The binder covers a mixed surface on a DUF3298 domain-containing protein from Mycobacteriaceae. One part is a helix with exposed aromatic rings, and the rest is a stretch of loops, strand residues and another helical segment, rich in charged and polar side chains. The binder is a nanobody, and it meets this surface with its framework as well as its CDR loops.

Target sequence: MRISALALAATATFLSLAPAASAQQSCGALGGTPDVTGICRIHEVGAGYERTAAFPVDYPDQQAVADFLAQDRDGFVGWVDKFGRGRGYEETVTPTMYRSARTQSLVLKIVDPTGLAHEGHPDIRYRTFTYGAGGPITIDTLFGPGSDPAAILTPVVQHALKARNAALIEPDRGSYRNFAITDDAVTFFFGESQLVGNGGPLTVAVPVGELGGRLHG

Starting nanobody: EVQLVESGGGLVQPGGSLRLSCAASGFTSKKYDDSWVRQAPGKGLEWIGRIDSDGSTKYNPSLKSLVTISRDNSKNTLYLQMNSLRAEDTATYYCARRSYSSDPSGNPYKDYWGQGTTVTVSS

Predicted starting complex, target first:
């Protein structure tokens, strides 16, 4: 088995184009190698599985991203070790960056092949991170103090889904935890069955104008 | 501590019926999906079906005529009714819960598995 440690020597040639040493350590600690575009790329092959993940080395909160990716990897590999008899399983984690004038959002899309993946096709999951001038932005800080994110968002999201005649699974603030911010919208990401029962993944872009100046950041 | 405990397995004759139960305890989230999955000896996992938080069900098409999933929320118990059993239905049957987190900083969900209950269909 080849260890990505040899790629560490290649990452030294990218340091003149790459972010700080702490970002380099997170990538290597996850078994990854930065590419020439500043994306840490992780490719792991083991007994019964293959995992491909990536994230940008310049996202400001590297520790939060690294902690999530380590937990995700351990959950996937642990599941394969326990249940994955005689099959190969492939998980992918794909990053997309969104930016506004004041924020950066990282959206990780996870294609999860494990045992709750229905009818032999993978589940789609999302995990997002947003970072602004004051640090991380979560659903608890996205709107001003005393606000109720679910009360603000549910009517807008229900209206956006009206043509699908879809009933929402009892939404709460946690239903809207995954989002990305651009100058004109906050886009919310929902994995399989997270918003609509037996529903596939979906995204809902909420124009900033529909939020009535309630955004706190 | 969260737990899922399956029961109701055992020996059944071909053509027979069996109802499996899965008792859930220790869960605080009200948002979850419950599934039944089975593993025949020497084979991989086979998904049977799911019942989500709103009671909507979805089944593996190859099994849908043979099984019914239900849930009694007042007892925190998931059920699998199986009919017209055949030797190929011999397996360990697991219930699993996908519990959706309210914590915006944590993982959006976590999967919990029971220890399984064995069904043997004699042929």
């Amino acid at each position: 088995m080849r260890i990505s440690a040899l790629a560490l020597a290649a990452t030294a040639t990218f340091l003149s184009l790459a972010p700080a040493a702490s970002a380099q350590q997170s990538c290597g600690a996850l078994g990854g190698t930065p590419d020439v575009t500043g994306i840490c790329r992780i490719h792991e092959v083991g007994a019964g599985y293959e995992r491909t993940a990536a994230f940008p080395v310049d996202y400001p909160d590297q520790q939060a991203v690294a902690d999530f990716l380590a937990q995700d990897r351990d959950g996937f590999v642990g599941w394969v070790d326990k249940f994955g008899r005689g099959r190969g399983y492939e998980e992918t984690v794909t990053p997309t960056m969104y930016r506004s004038a004041r924020t950066q959002s990282l959206v990780l899309k996870i294609v999860d092949p494990t045992g709750l993946a229905h009818e032999g096709h993978p589940d789609i999951r999302y995990r997002t991170f947003t970072y602004g001038a004051g640090g991380p932005i979560t659903i608890d800080t996205l709107f001003g103090p005393g606000s109720d994110p679910a009360a603000i968002l549910t009517p807008v999201v229900q209206h956006a889904l009206k043509a699908r005649n879809a009933a929402l699974i009892e939404p709460d603030r946690g239903s809207y935890r995954n989002f990305a911010i651009t100058d004109d919208a906050v886009t919310f990401f929902f994995g399989e069955s997270q918003l609509v029962g037996n529903g596939g993944p979906l995204t809902v872009a909420v124009p900033v104008g529909e939020l009535g100046g309630r955004l706190h950041g | 501590e969260v737990q899922l405990v399956e029961s109701g397995g055992g020996l059944v004759q071909p053509g027979g019926s069996l109802r499996l139960s899965c008792a859930a305890s220790g869960f605080t989230s009200k948002k979850y999906d419950d599934s039944w999955v089975r593993q025949a000896p020497g084979k991989g996992l086979e998904w049977i079906g799911r019942i989500d938080s709103d009671g909507s069900t979805k089944y593996n098409p190859s099994l849908k005529s043979l099984v019914t999933i239900s849930r009694d929320n007042s007892k925190n118990t998931l059920y699998l009714q199986m009919n017209s059993l055949r030797a190929e239905d011999t397996a360990t049957y697991y219930c699993a819960r996908r519990s959706y987190s309210s914590d915006p900083s944590g993982n959006p969900y976590k999967d919990y598995w029971g220890q399984g209950t064995t069904v043997t269909v004699s042929s």

All structures here are models, and every effect on binding is an estimate that no experiment has checked. Numbering runs sequentially along each chain and follows no antibody scheme.

At the start, framework residues Leu45, Tyr94 and Trp113 cover the aromatic patch formed by target Trp79 and Phe83, while Trp47 lies against target His118 and Glu119. In CDR3, Arg98 forms a salt bridge with target Asp123, and the backbone hydrogen-bonds to target Arg177.

## Lysine at 109

The replacement Y109K, in CDR3, is predicted to be neutral. Tyr109 rests against target Arg125 and hydrogen-bonds to it, whereas lysine only grazes target Arg125 and Ser193. Elsewhere, binder Ser35 gains a hydrogen bond to target His118 and binder Arg50 loses one to target Asn198. The contacts do not make clear why losing the ring is tolerated. The starting sequence remains the working design.

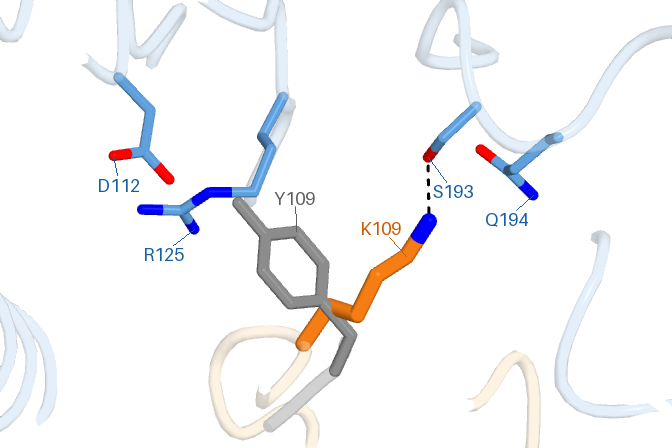
Y109K, with the old side chain in gray, the new one in orange, and target Asp112, Arg125, Ser193 and Gln194 in blue. The close-ups each come from a single predicted structure, whose polar contacts are dashed; the text goes by what most predictions agree on, which may be fewer bonds.

## Tyrosines at 31 and 105

With K31Y+S105Y, predicted binding is much weaker. Lys31 in CDR1 sits loosely beside target Glu170 and Asp172, and Ser105 in CDR3 brushes target Arg127 and Arg177. This design cannot be placed reliably on the target. Lost charge attraction or added bulk could be responsible, but the two replacements cannot be separated.

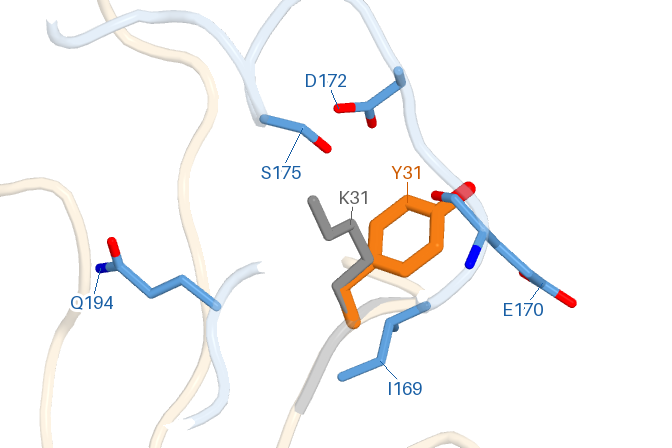
K31Y, laid onto the earlier design's pose, near target Glu170, Asp172 and Ser175.

## Isoleucine at 31

K31I alone lowers predicted affinity. Again the model gives no trustworthy pose, so there are no new contacts to read. Both designs that remove Lys31 fare worse, which suggests that a positive charge is useful beside these target carboxylates even without close contact.

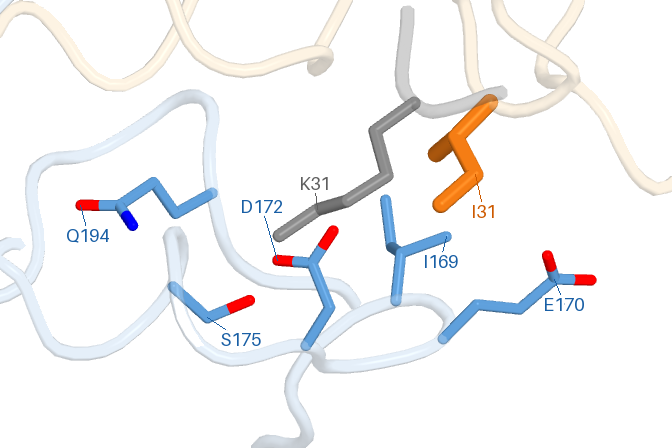
K31I beside target Ile169, Glu170, Asp172 and Ser175.

## Tyrosine at 56

S56Y, in CDR2, is predicted to be deleterious. Serine and tyrosine both make only glancing contact with target Asn198, so the ring adds little interface. Binder Arg50 now leans on target Glu119, but binder Asp33 also comes near that carboxylate, and their repulsion may contribute to the loss.

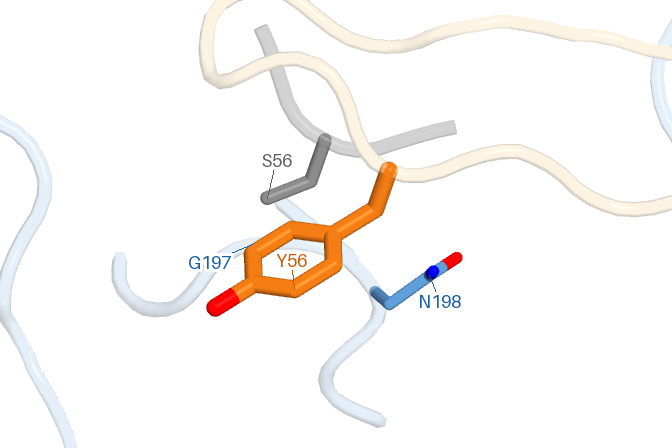
S56Y next to target Gly197 and Asn198.

## Asparagine at 103

Predicted affinity is essentially unchanged by D103N. This CDR3 residue hydrogen-bonds to target Arg177 through its backbone, which asparagine does too, so the charge appears dispensable. Binder Leu45 gains a backbone hydrogen bond to target Tyr89, while binder Arg50 loses its bond to target Asn198. The working design keeps Asp103.

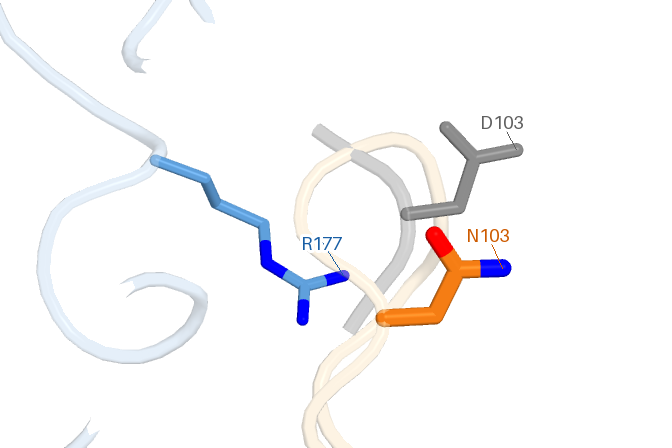
D103N with target Arg177.

## Three replacements in CDR2

R50Y+K58V+Y59F brings a large predicted loss. In the working design, Arg50 lies against target His118 and hydrogen-bonds to Asn198, Lys58 skims target Glu119, and Tyr59 has no persistent partner. The new design has no dependable pose. Removing two positive charges near Glu119 is a plausible cause, though no single replacement can be blamed.

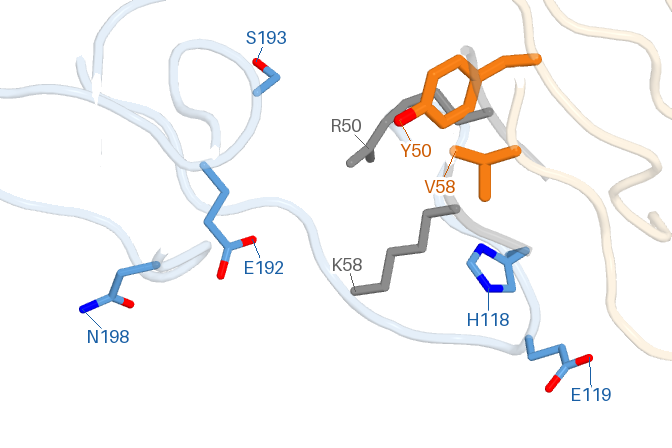
R50Y and K58V near target His118, Glu119 and Asn198.

## Positions 50, 101 and 107

R50N+S101D+N107P is predicted to strengthen binding, and it becomes the working design. Asn50 gives up the arginine's contact with target His118 and its hydrogen bond to Asn198. In CDR3, however, two residues that only brushed target Arg177 give way to Asp101 and Pro107, both bonding to it through the backbone, and binder Pro108 settles against it. Proline may help hold the loop in a shape that fits the arginine, but the gain belongs to the set as a whole.

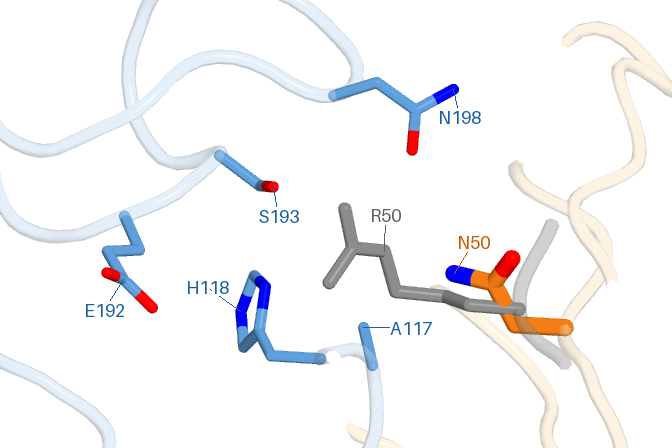
R50N among target His118, Glu192, Ser193 and Asn198.

## Amides at 102 and 103

Predicted binding is weaker with S102N+D103Q. Gln103 keeps the backbone bond to target Arg177, but Asn102 loses the serine's light contacts with target Asp172, Gly174 and Arg177. Binder Pro108 also comes away from Arg177, and binder Tyr109 loses a hydrogen bond to target Asp123. The larger side chains may disturb how the whole loop sits.

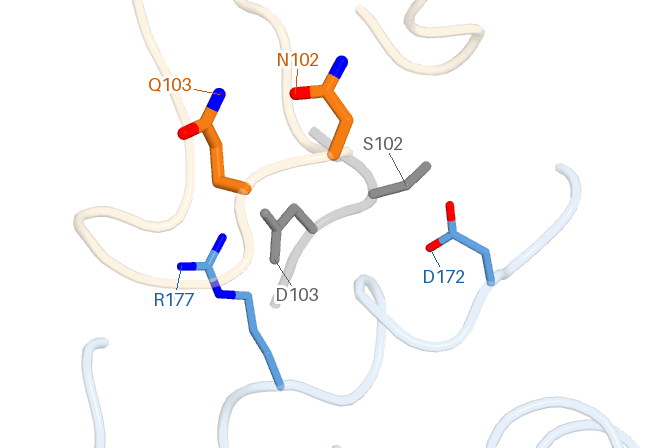
S102N+D103Q beside target Asp172 and Arg177.

## Phenylalanine at 100

Y100F gives a predicted gain and is carried forward. Tyr100 in CDR3 only skirts target Glu192, Ser193 and Gln194, whereas phenylalanine sits firmly against Gln194, as binder Pro108 now does. The only chemical difference is the hydroxyl. Without it, the ring can probably move closer without the cost of burying a polar group.

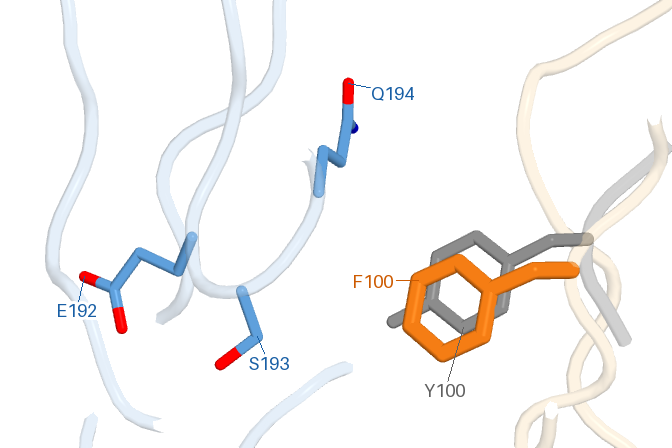
Y100F with target Glu192, Ser193 and Gln194.

## Valine at 104

P104V is predicted to weaken binding. The CDR3 proline nestles against target Ile139, Arg173 and Gly174, while valine leaves that patch and has only a faint contact with target Arg177. Valine is nonpolar and similar in size, so proline's ring shape or backbone restraint is probably what matters.

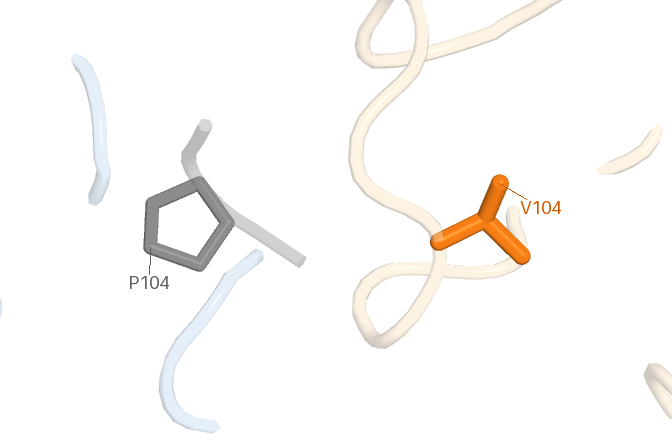
P104V, with the old binder laid onto the new pose and no target residue close enough to draw.

## Positions 58 and 102

For K58T+S102H, predicted affinity is far lower. Both original contacts are light: Lys58 with target Asn198, and Ser102 with target Asp172, Gly174 and Arg177. No reliable pose emerges to explain the result. Histidine may be too large for the serine's place, though losing the lysine could also contribute.

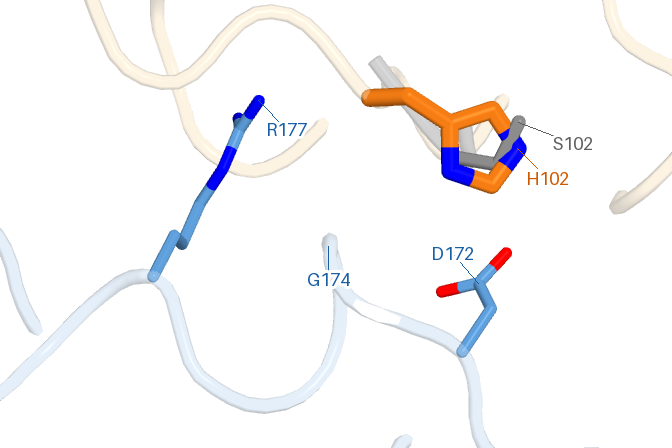
S102H near target Asp172, Gly174 and Arg177.

## Arginines at 50 and 106

N50R+G106R is predicted to be beneficial, and both replacements join the working design. Arginine returns to position 50, where asparagine only grazed target His118, and now forms a salt bridge with target Glu119. Binder Lys58 also closes on Glu119. Arg106 keeps the glycine's backbone bond to target Arg177.

Farther off, binder Lys31 trades a hydrogen bond to the backbone of target Glu170 for a salt bridge with its side chain, while binder Pro108 leaves target Gln194. Better charge pairing is a likely explanation, but neither replacement is tested alone.

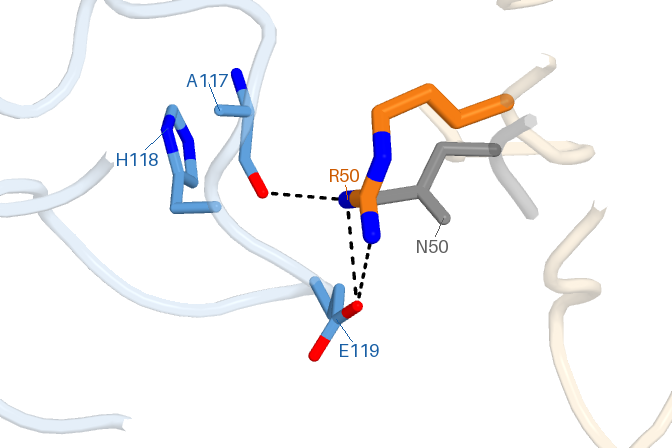
N50R beside target Ala117, His118 and Glu119.

## Tryptophan at 106

R106W makes predicted binding much weaker. The backbone bond to target Arg177 disappears, tryptophan makes only slight contact with target Gln71, and the nanobody shifts. Binder Lys31 loses its salt bridge to target Glu170, and binder Arg98 its hydrogen bond to target Ser193, although some new contacts form. Since glycine and arginine both preserve the backbone bond, the rigid bulk of the indole is the likely problem.

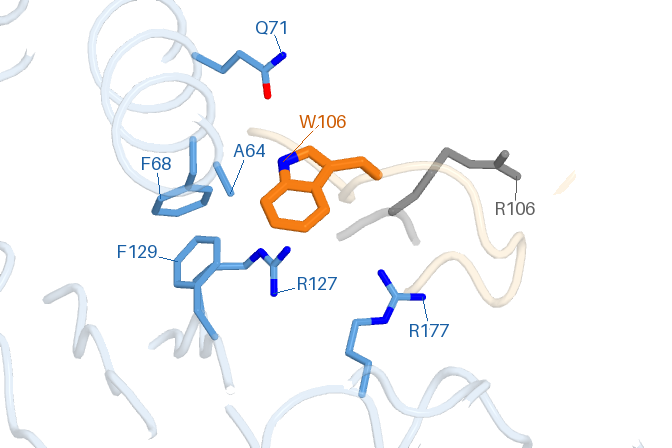
R106W with target Phe68, Gln71, Arg127 and Arg177.

## Positions 100 and 107

A large predicted loss follows from F100S+P107D. Phe100, which now rests on target Ser193, gives way to a serine that hardly reaches it. Asp107 lacks the proline's backbone bond to target Arg177 and ends up near target Gln71. The pose shifts, breaking the salt bridges from binder Lys31 to target Glu170 and from binder Lys58 to target Glu119. Losing either ring could unseat CDR3.

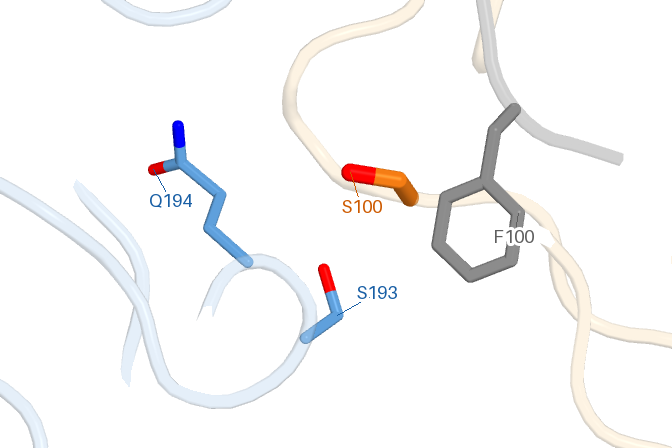
F100S next to target Ser193 and Gln194.

## Positions 100, 102 and 111

F100Y+S102D+D111E is predicted to be strongly deleterious. Tyrosine loosens the contact with target Ser193, in keeping with the earlier comparison at position 100. Asp102 puts a negative charge beside target Asp172, where serine was uncharged. Asp111 lies against target Leu116 and hydrogen-bonds to its backbone, and the longer glutamate does neither. Both lysine salt bridges also break, so several causes are possible.

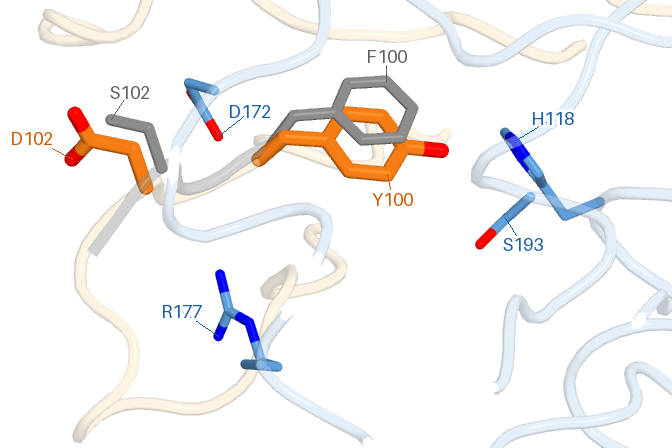
S102D and F100Y with target His118, Asp172, Arg177 and Ser193.

## Leucines at 58 and 104

With K58L+P104L, predicted affinity is much lower. Leu58 lies against target Asn198 but cannot replace the lysine's salt bridge to target Glu119. Leu104 still reaches target Ile139, but exchanges Arg173 and Gly174 for Arg177. Binder Pro107 loses its backbone bond to Arg177, and binder Lys31 its salt bridge. The new contacts apparently do not make up for the lost charge pairing and loop fit.

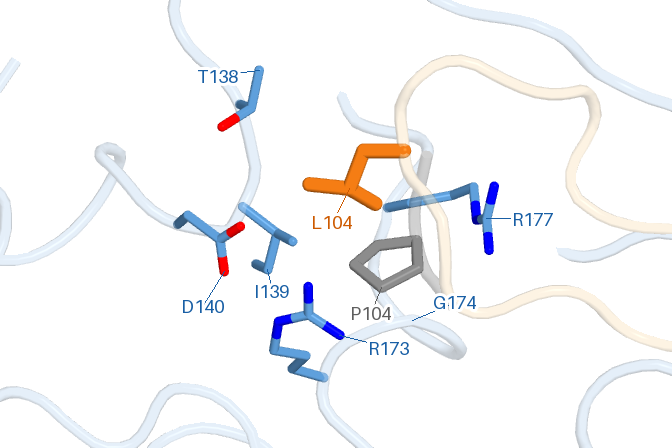
P104L among target Ile139, Arg173, Gly174 and Arg177.

## The resulting interface

The best design in the series is the working design reached with N50R+G106R. It differs from the start by Y100F+S101D+G106R+N107P, and its predicted binding is much stronger, with a confidently modelled interface.

Final nanobody: EVQLVESGGGLVQPGGSLRLSCAASGFTSKKYDDSWVRQAPGKGLEWIGRIDSDGSTKYNPSLKSLVTISRDNSKNTLYLQMNSLRAEDTATYYCARRSFDSDPSRPPYKDYWGQGTTVTVSS

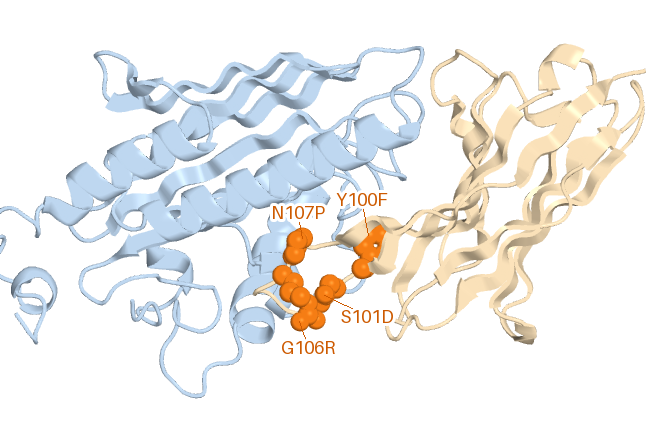
The whole final complex, with the target in pale blue, the binder in pale orange and side chains that differ from the start as orange spheres.

The predictions favor a CDR3 that presents its backbone to target Arg177 at positions 101, 103, 106 and 107. Shape seems central here, with proline at 104 and phenylalanine at 100 each supported by a single replacement. Proline at 107, a small serine at 102 and aspartate at 101 and 111 are supported only in combinations. Asparagine at 103 and lysine at 109 are tolerated, at least in the starting design.

Around that loop, the models favor positive side chains facing target carboxylates: Lys31 at Glu170, Arg50 and Lys58 at Glu119, and Arg98 at Asp123. Framework Leu45, Tyr94 and Trp113 provide nonpolar cover for target Trp79 and Phe83, although these, like Arg98, are never varied. The predictions argue against removing the lysines, placing bulky aromatics at 56 or 106, or replacing Pro104, and more tentatively against bringing acidic side chains close to target Glu119 or Asp172.